# Design review of a minibinder for a bacterial DUF3175 protein

## The starting design and how it sat

The target was a bacterial DUF3175 domain-containing protein, or possibly one domain of it, and the binder was an 83-residue helical minibinder.

Target sequence: MTDDRWSQDVTENSDSLDLEEGVFTKDDPREVALSLKRSADRSERRKGTPLRSAMSMLTFYINRAGDQLDADQRQVLEDAKDELRDLYGKD

Starting design: SEEAPAKAMFLLVYAVIEYSVFHYGEEEAERITLKYVERIRRGFSLSQISELIRRGEEALRKSTDPKVRKMYELFIERLKELQ

Modelled complex:
Amino acid sequence: MTDDRWSQDVTENSDSLDLEEGVFTKDDPREVALSLKRSADRSERRKGTPLRSAMSMLTFYINRAGDQLDADQRQVLEDAKDELRDLYGKD
Amino acid sequence: SEEAPAKAMFLLVYAVIEYSVFHYGEEEAERITLKYVERIRRGFSLSQISELIRRGEEALRKSTDPKVRKMYELFIERLKELQ
């Protein structure tokens, strides 16, 4: 279902996109990266590349949630950085 | 498991609020904050919402940036209206 109120306001002003629920709780780094990629690609007016936007949000989350992440989840999110680069077709 | 979904949602909202203040500016941060409030309204039980409020109040007490504090106050106020 498309809500035209949300589409009109968000797309005009977003630099980065609305994140999917549970994105940072996934067990697989590639699934984290795919979720971030979907969010970044849906942004029509992001500043910079979608890779930069997705990477910025991922890095920000790791730093803010850091003490509350167990070691395994932290490693999944760190590995997701490489998966993001791979999904966008470069290093 | 216990209240894992509410904790995970709070950590996401916590990061989104701060990220939005720095990268979207205050008006966009308000819009995005309210968008997440609506998702919580539709998807979480009243007891999970109570837990989110408690976590939001703890984050507000620890926050020092005035714009971030304003977003936490908005988040908490709107969730309390659902009670």

All structures and outcomes here were computed rather than measured, with each mutation's effect inferred from how a structure prediction model judged the interface.

The binder's first helix supplied most of the interface. Its Leu11, Tyr14, Ala15, Glu18, Tyr19 and Phe22 lay along the target helix bearing Ser56, Met57, Phe60, Tyr61 and Arg64. Binder Leu12 and Val16 met target Leu19, while binder Met9 and Tyr24 rested on different parts of the target loop that includes Asp15 through Glu21. From the binder's second helix, Lys35, Tyr36 and Arg39 reached the same loop through salt bridges and hydrogen bonds.

Each candidate carried one mutation of the parent sequence, meaning the best design up to that point, and replaced it only by coming out ahead.

## The target's acidic loop

The first candidate, K35R, exchanged one positive side chain for another in the second helix, where Lys35 lay against target Asp18 and formed a salt bridge with it. The prediction was essentially unchanged, and the starting design remained the parent sequence. Arg35 only grazed the aspartate, and binder Tyr19 lost its hydrogen bond to target Ser56. New packing elsewhere may have compensated, or the bridge may have mattered little.

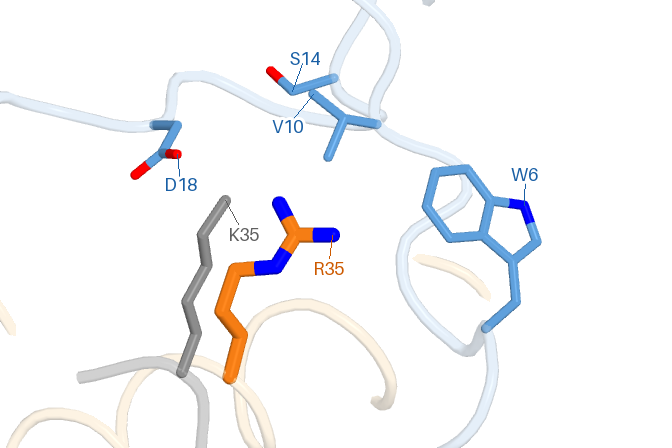
K35R beside target Trp6, Val10, Ser14 and Asp18, with the old side chain in gray, the new one in orange and target residues in blue. Dashes in these pictures mark polar contacts in a single prediction; only those that persist from model to model count as bonds in the text.

One turn along, R39Y replaced an arginine that paired with target Asp18 and hydrogen-bonded to the backbone of target Leu19. This candidate came out behind in the prediction and was dropped. The model could not place it confidently, but a neutral tyrosine cannot make the salt bridge, which probably contributed.

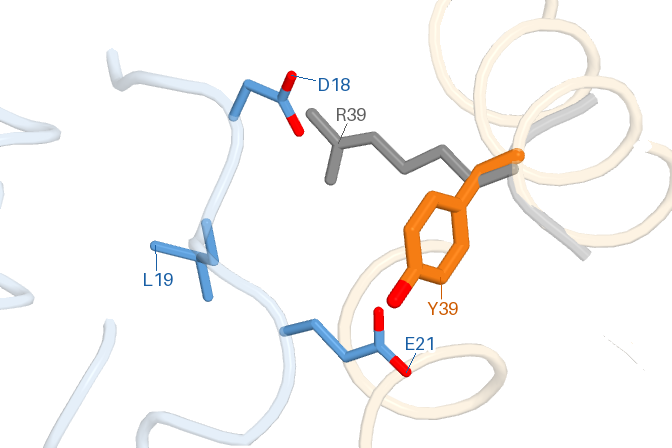
R39Y laid onto the parent's pose, with target Asp18, Leu19 and Glu21.

Y24I put a branched aliphatic residue at the end of the first helix, where Tyr24 had rested on target Asp15 and Ser16. It was about as likely to bind as the parent sequence, by the model, and was not kept. Ile24 packed against target Leu17 instead, as did binder Tyr19 and Ile32, while the hydrogen bond to target Ser56 disappeared. One set of contacts seems to have been traded for another of similar worth.

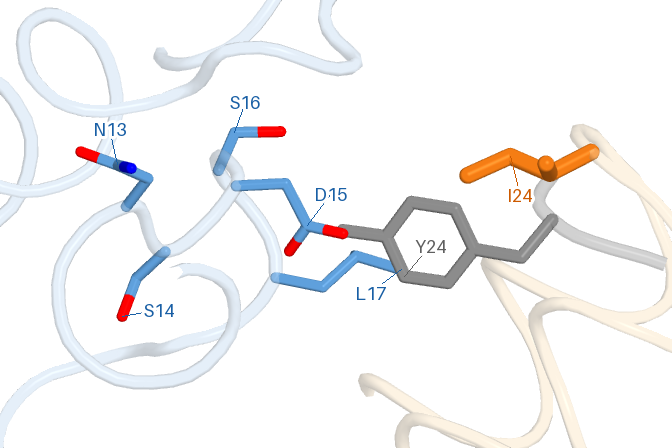
Y24I beside the target stretch from Asn13 to Leu17.

Y24R placed a long, positive side chain at the same site, again removing the ring that lay on target Asp15 and Ser16. The result was a predicted gain, and this candidate became the parent sequence. Arg24 formed a salt bridge with target Asp15, hydrogen-bonded to Ser16 and packed against Leu17. The binder also shifted, bringing its Glu28 into a salt bridge with target Arg45 and loosening its Leu11. Since isoleucine had also reached target Leu17, the added polar contacts are the likelier explanation.

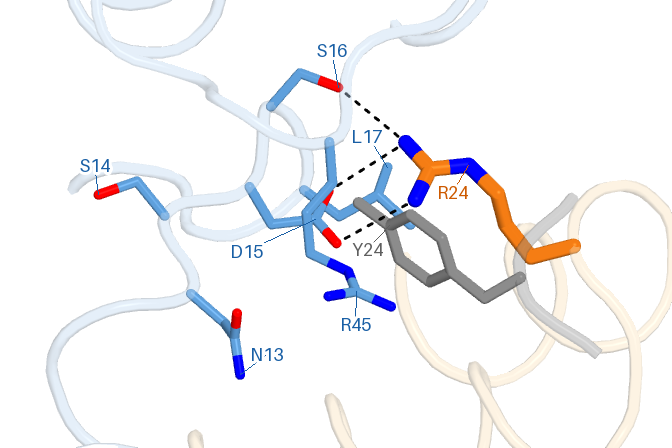
Y24R with target Asn13 through Leu17 and Arg45.

## Along the binder's first helix

E18Q removed the charge from binder Glu18, which lay against target Phe60 and Arg64 and formed a salt bridge with the latter. The model rated the candidate less likely to bind, so glutamate stayed. The binder adopted a different pose, with Gln18 against target Glu21 and hydrogen-bonded to the backbone of Gly22. Glutamine is nearly the same size as glutamate, which suggests that the charge pair had helped hold the helix in position.

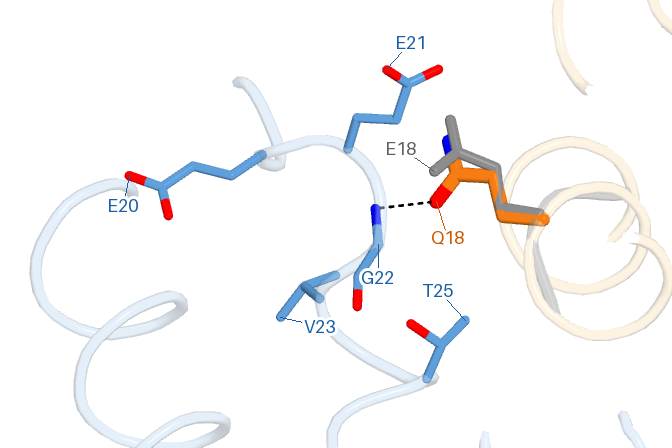
E18Q with the old binder laid onto the new pose, near target Glu20, Glu21, Gly22, Val23 and Thr25.

Binder Leu11, by now only brushing target Tyr61, became an aromatic residue in L11F. A large predicted loss followed, and the mutation was discarded. No reliable pose emerged to show why, though a broad, rigid ring may have been hard to accommodate beside the target's tyrosine.

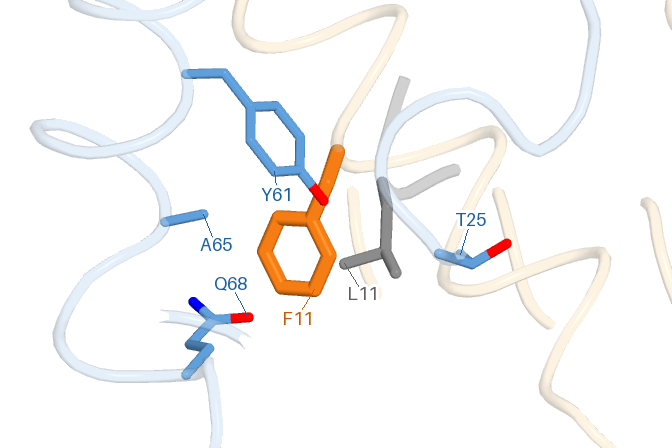
L11F among target Thr25, Tyr61, Ala65 and Gln68.

A8D added a carboxylate near the start of the helix, where Ala8 made only glancing contact with target Thr25. The candidate finished level in the prediction, leaving the parent sequence as it was. Asp8 packed against that threonine and binder Leu11 regained target Gln68, but binder Phe22 and His23 came away from target Phe60. Closer contact at one end of the helix may have been offset at the other.

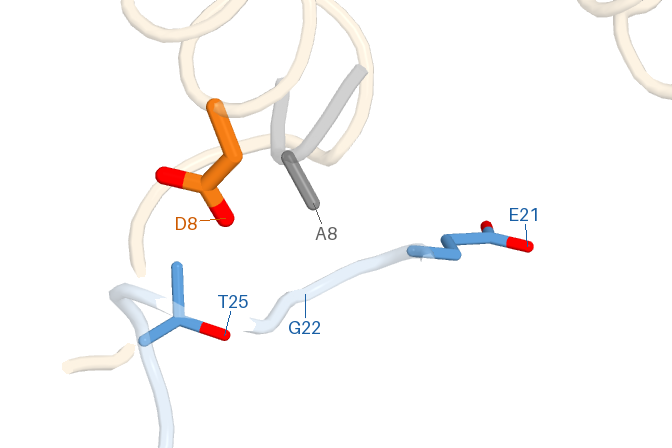
A8D near target Glu21, Gly22 and Thr25.

## Around target Leu17

In S20N, a small first-helix serine that just reached target Leu17 gave way to a larger amide. This candidate fell far behind in the prediction and was set aside. Its placement was too uncertain to read contacts from. One possibility is that the serine occupied a space with little room to spare.

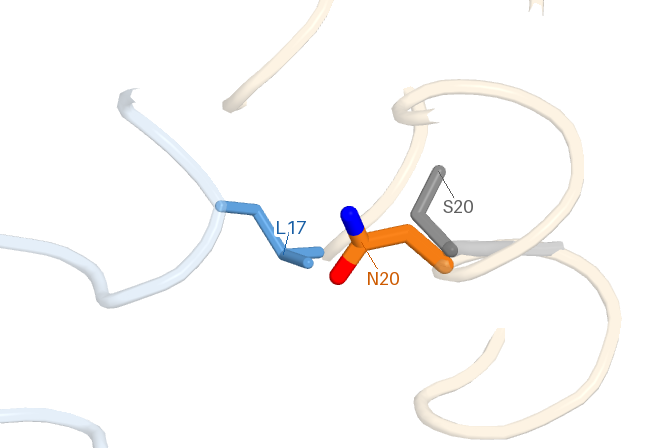
S20N laid onto the parent's pose beside target Leu17.

Y36R changed a second-helix tyrosine that hydrogen-bonded to the backbone of target Leu17 and Leu19 and leaned on Asp18. By the model, the candidate was much less likely to bind, and tyrosine was retained. There was no dependable pose. Although arginine might seem suited to an acidic loop, its flexible chain probably could not replace a ring holding a hydroxyl in place against the backbone.

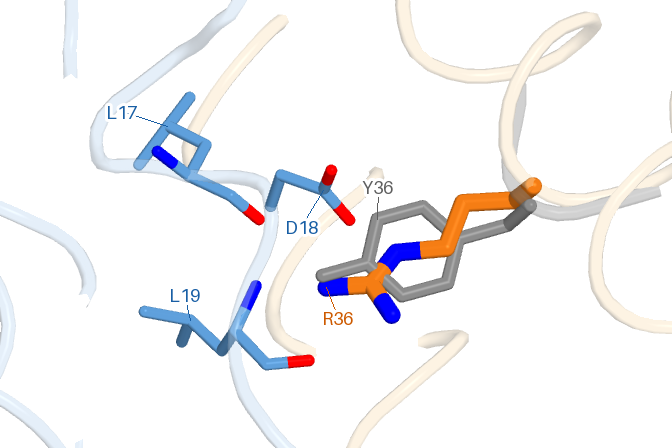
Y36R laid onto the parent's pose, with target Leu17, Asp18 and Leu19.

S20E returned to the binder serine at the edge of target Leu17, this time with a longer, acidic residue. It produced a large predicted loss and was not carried forward. Glu20 packed against target Ser16 and hydrogen-bonded to the backbone of Leu17. However, binder Arg24 traded its salt bridge with target Asp15 for a backbone hydrogen bond and left Leu17, and binder Tyr19 lost its bond to target Ser56. Because neutral asparagine had also fared poorly, size is a better shared explanation than charge alone.

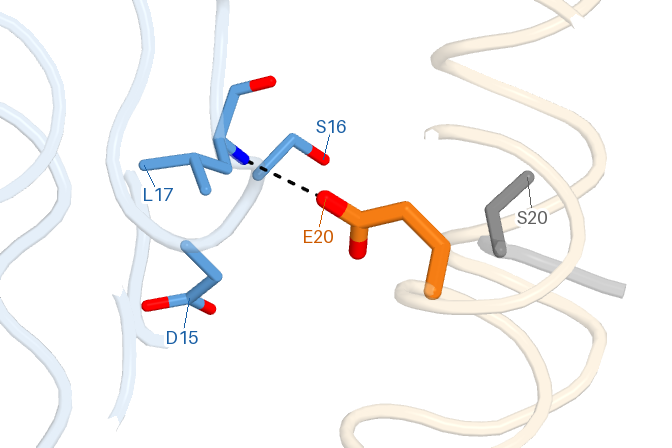
S20E with target Asp15, Ser16 and Leu17.

## The target helix around Phe60 and Tyr61

F22I swapped the ring of binder Phe22, which lay against target Phe60, for a smaller branched side chain. The candidate came out ahead in the prediction and became the parent sequence, now carrying Y24R and F22I. Ile22 kept the contact with target Phe60, which gained binder Ala15 as a neighbour and lost binder His23. Binder Leu11 also settled back onto target Tyr61 and Gln68. The more compact residue may have let the whole helix seat more evenly.

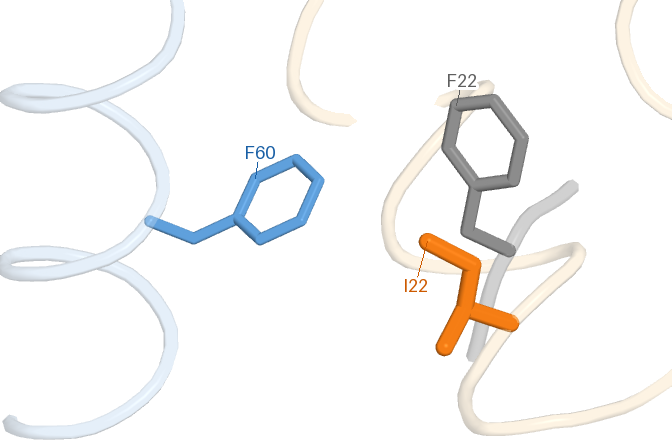
F22I against target Phe60.

A15V added two methyl groups to binder Ala15, which sat against target Phe60 and Tyr61. The predicted loss was large, and alanine stayed. Val15 packed against only the tyrosine, and binder Leu11 lost target Gln68, although binder Tyr14 picked up target Arg64. The extra bulk plausibly disturbed a close fit between the helices, and valine's weaker preference for helices may have added to the cost.

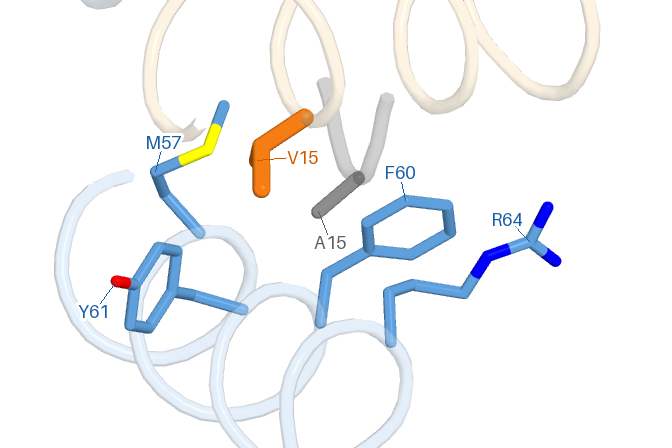
A15V facing target Met57, Phe60, Tyr61 and Arg64.

With E18I, a hydrophobic residue replaced the binder glutamate that touched target Phe60 and paired with Arg64. The model put this candidate far behind the parent sequence, and it was dropped. It yielded no trustworthy pose. Taken with E18Q, the result pointed to a need for the negative charge, which neither replacement could supply.

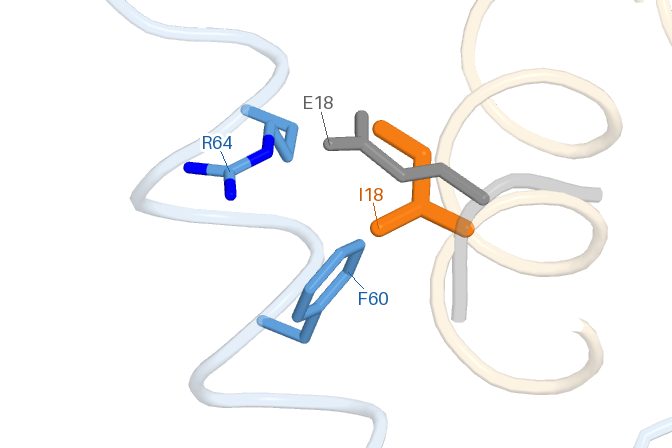
E18I laid onto the parent's pose, with target Phe60 and Arg64.

A15Q introduced a long polar side chain where the binder's alanine met target Phe60 and Tyr61. Binding became much less likely, by the model, and the parent sequence stood. The complex could not be modelled with confidence. Glutamine is comfortable in helices, so crowding is the simplest inference that covers both it and valine.

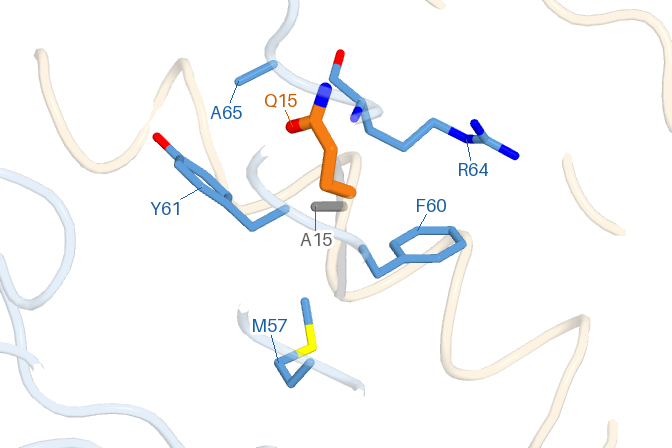
A15Q laid onto the parent's pose, among target Met57, Phe60, Tyr61, Arg64 and Ala65.

L11P put proline into the first helix in place of the leucine resting on target Tyr61 and Gln68. The prediction showed neither a clear gain nor a clear loss, so leucine was kept. In a shifted pose, Pro11 nestled against target Tyr61, Arg64, Ala65 and Gln68. Binder Leu12 gained target Tyr61 but lost Leu19, and the hydrogen bond to target Ser56 disappeared. Proline usually strains a helix, but its compact ring may have fitted well enough to compensate, as phenylalanine apparently had not.

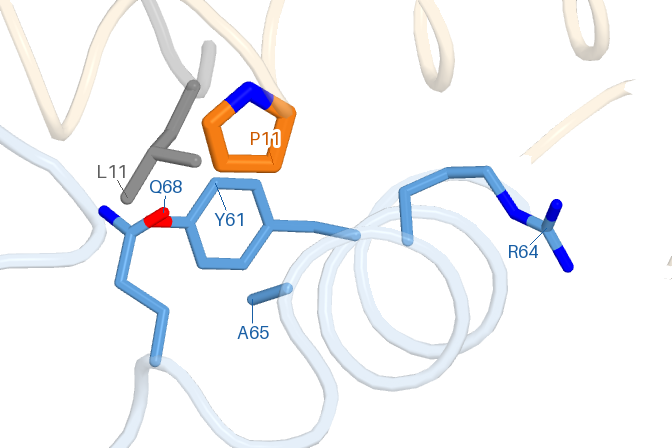
L11P with target Tyr61, Arg64, Ala65 and Gln68.

## The rim of the interface and beyond

R61K was a conservative exchange in the binder's third helix, where Arg61 had no consistent contact with the target. The prediction hardly moved, and the mutation was not adopted. Lys61 made no steady contact either, as expected for a position away from the interface.

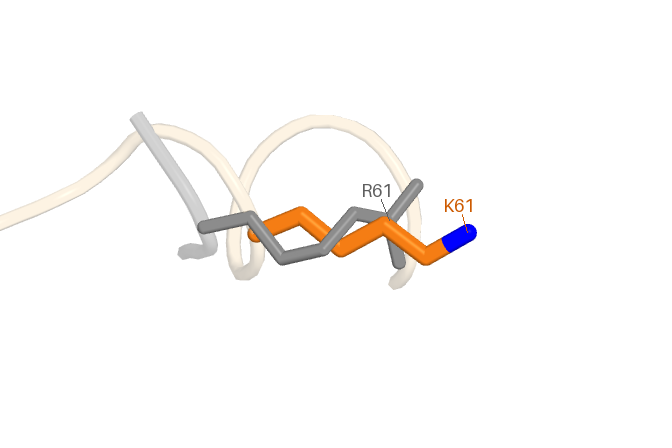
R61K on the binder, with no target residue close enough to be drawn.

Y14A removed the ring of binder Tyr14, which had touched target Arg64 in the starting design but had no stable partner in the parent sequence. This gave a predicted gain, and Y14A joined Y24R and F22I in the parent sequence. Ala14 only skimmed that arginine, and binder Ala15 lost its contact with target Phe60, so the contacts do not explain the result. Alanine may have favored the helix or relieved crowding at its edge.

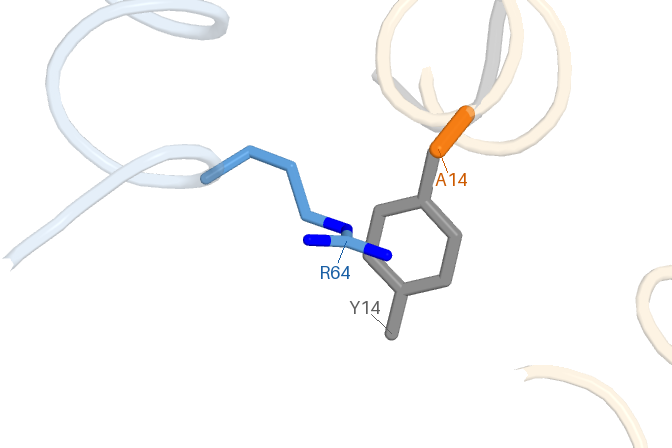
Y14A beside target Arg64.

## The binder's second helix at target Asp18

K35L took the charge off the binder lysine that lay along target Asp18 and formed a salt bridge with it. The candidate was on a par with the parent sequence in the prediction and did not replace it. Leu35 still packed against the aspartate. As with K35R, the bridge appeared dispensable, perhaps because binder Arg39 already paired with the same residue.

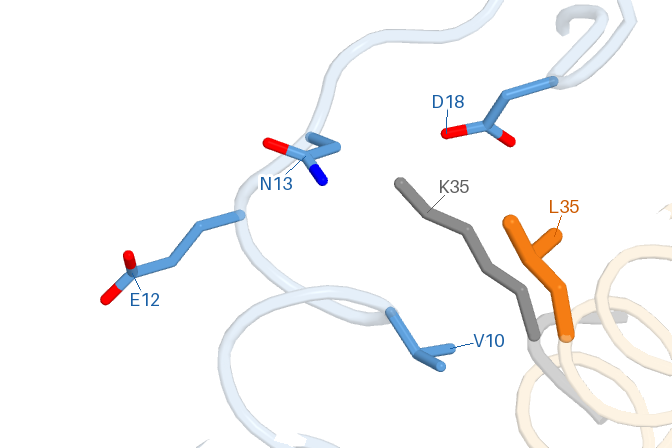
K35L with target Val10, Glu12, Asn13 and Asp18.

R39I put a shorter hydrophobic residue in place of that arginine, which engaged both target Asp18 and the backbone of Leu19. The outcome was a large predicted loss, and arginine remained. Ile39 found no steady partner and the pose shifted, with binder Tyr19 and Arg24 leaving target Leu17 and the latter also losing its bond to target Ser16. Together with R39Y, this suggested that binder Arg39 anchored the loop for other contacts as well as its own.

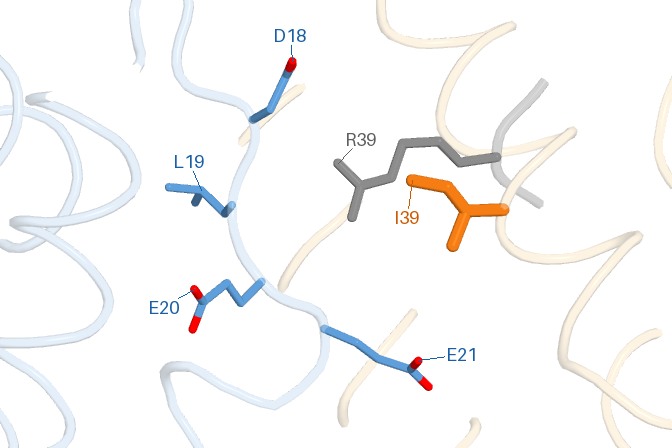
R39I near target Asp18, Leu19, Glu20 and Glu21.

## The interface as a whole

The best design combined Y14A, F22I and Y24R. It came out far ahead of the starting design in the prediction, with a confidently modelled interface.

Best design: SEEAPAKAMFLLVAAVIEYSVIHRGEEEAERITLKYVERIRRGFSLSQISELIRRGEEALRKSTDPKVRKMYELFIERLKELQ

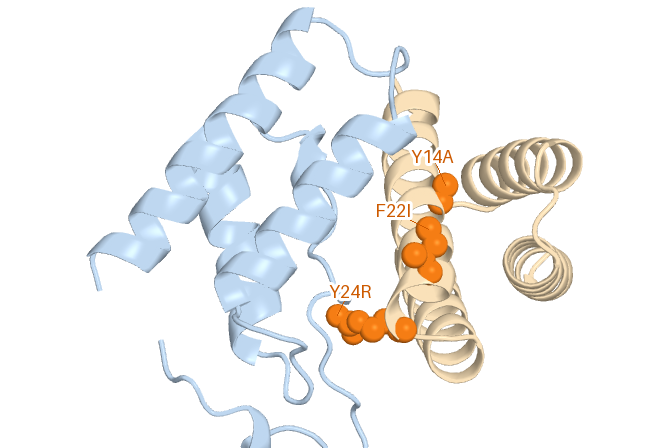
The whole final complex, with the target in pale blue, the binder in pale orange and the side chains that differ from the start as orange spheres.

Against the target's hydrophobic surface, the predictions favored a closely seated helix. Binder Leu12 covered target Leu19 and Phe24, Val16 met target Met57, and Tyr19 spanned target Leu17, Ser56, Met57 and Phe60, though none of these three was varied. Around them, the model preferred alanine at binder positions 14 and 15, a small serine at 20, a nonaromatic hydrophobic residue at 11 and isoleucine over phenylalanine at 22.

The favored polar anchors on the binder were glutamate at 18 for target Arg64, arginine at 24 for target Asp15 and Ser16, tyrosine at 36 for the loop backbone, and arginine at 39 for target Asp18 and Leu19. Binder positions 8, 35 and 61 tolerated the mutations tried. Binder Glu28 ended up near the like charge of target Asp15, a possible repulsion that went untested.

The predictions argued against enlarging binder positions 15 or 20, placing an aromatic ring at 11, removing the charge at 18 or 39, and giving up the tyrosine at 36. They also warned against reading light contact as spare room, since two positions that scarcely touched the target, 11 and 20, gave large predicted losses when enlarged.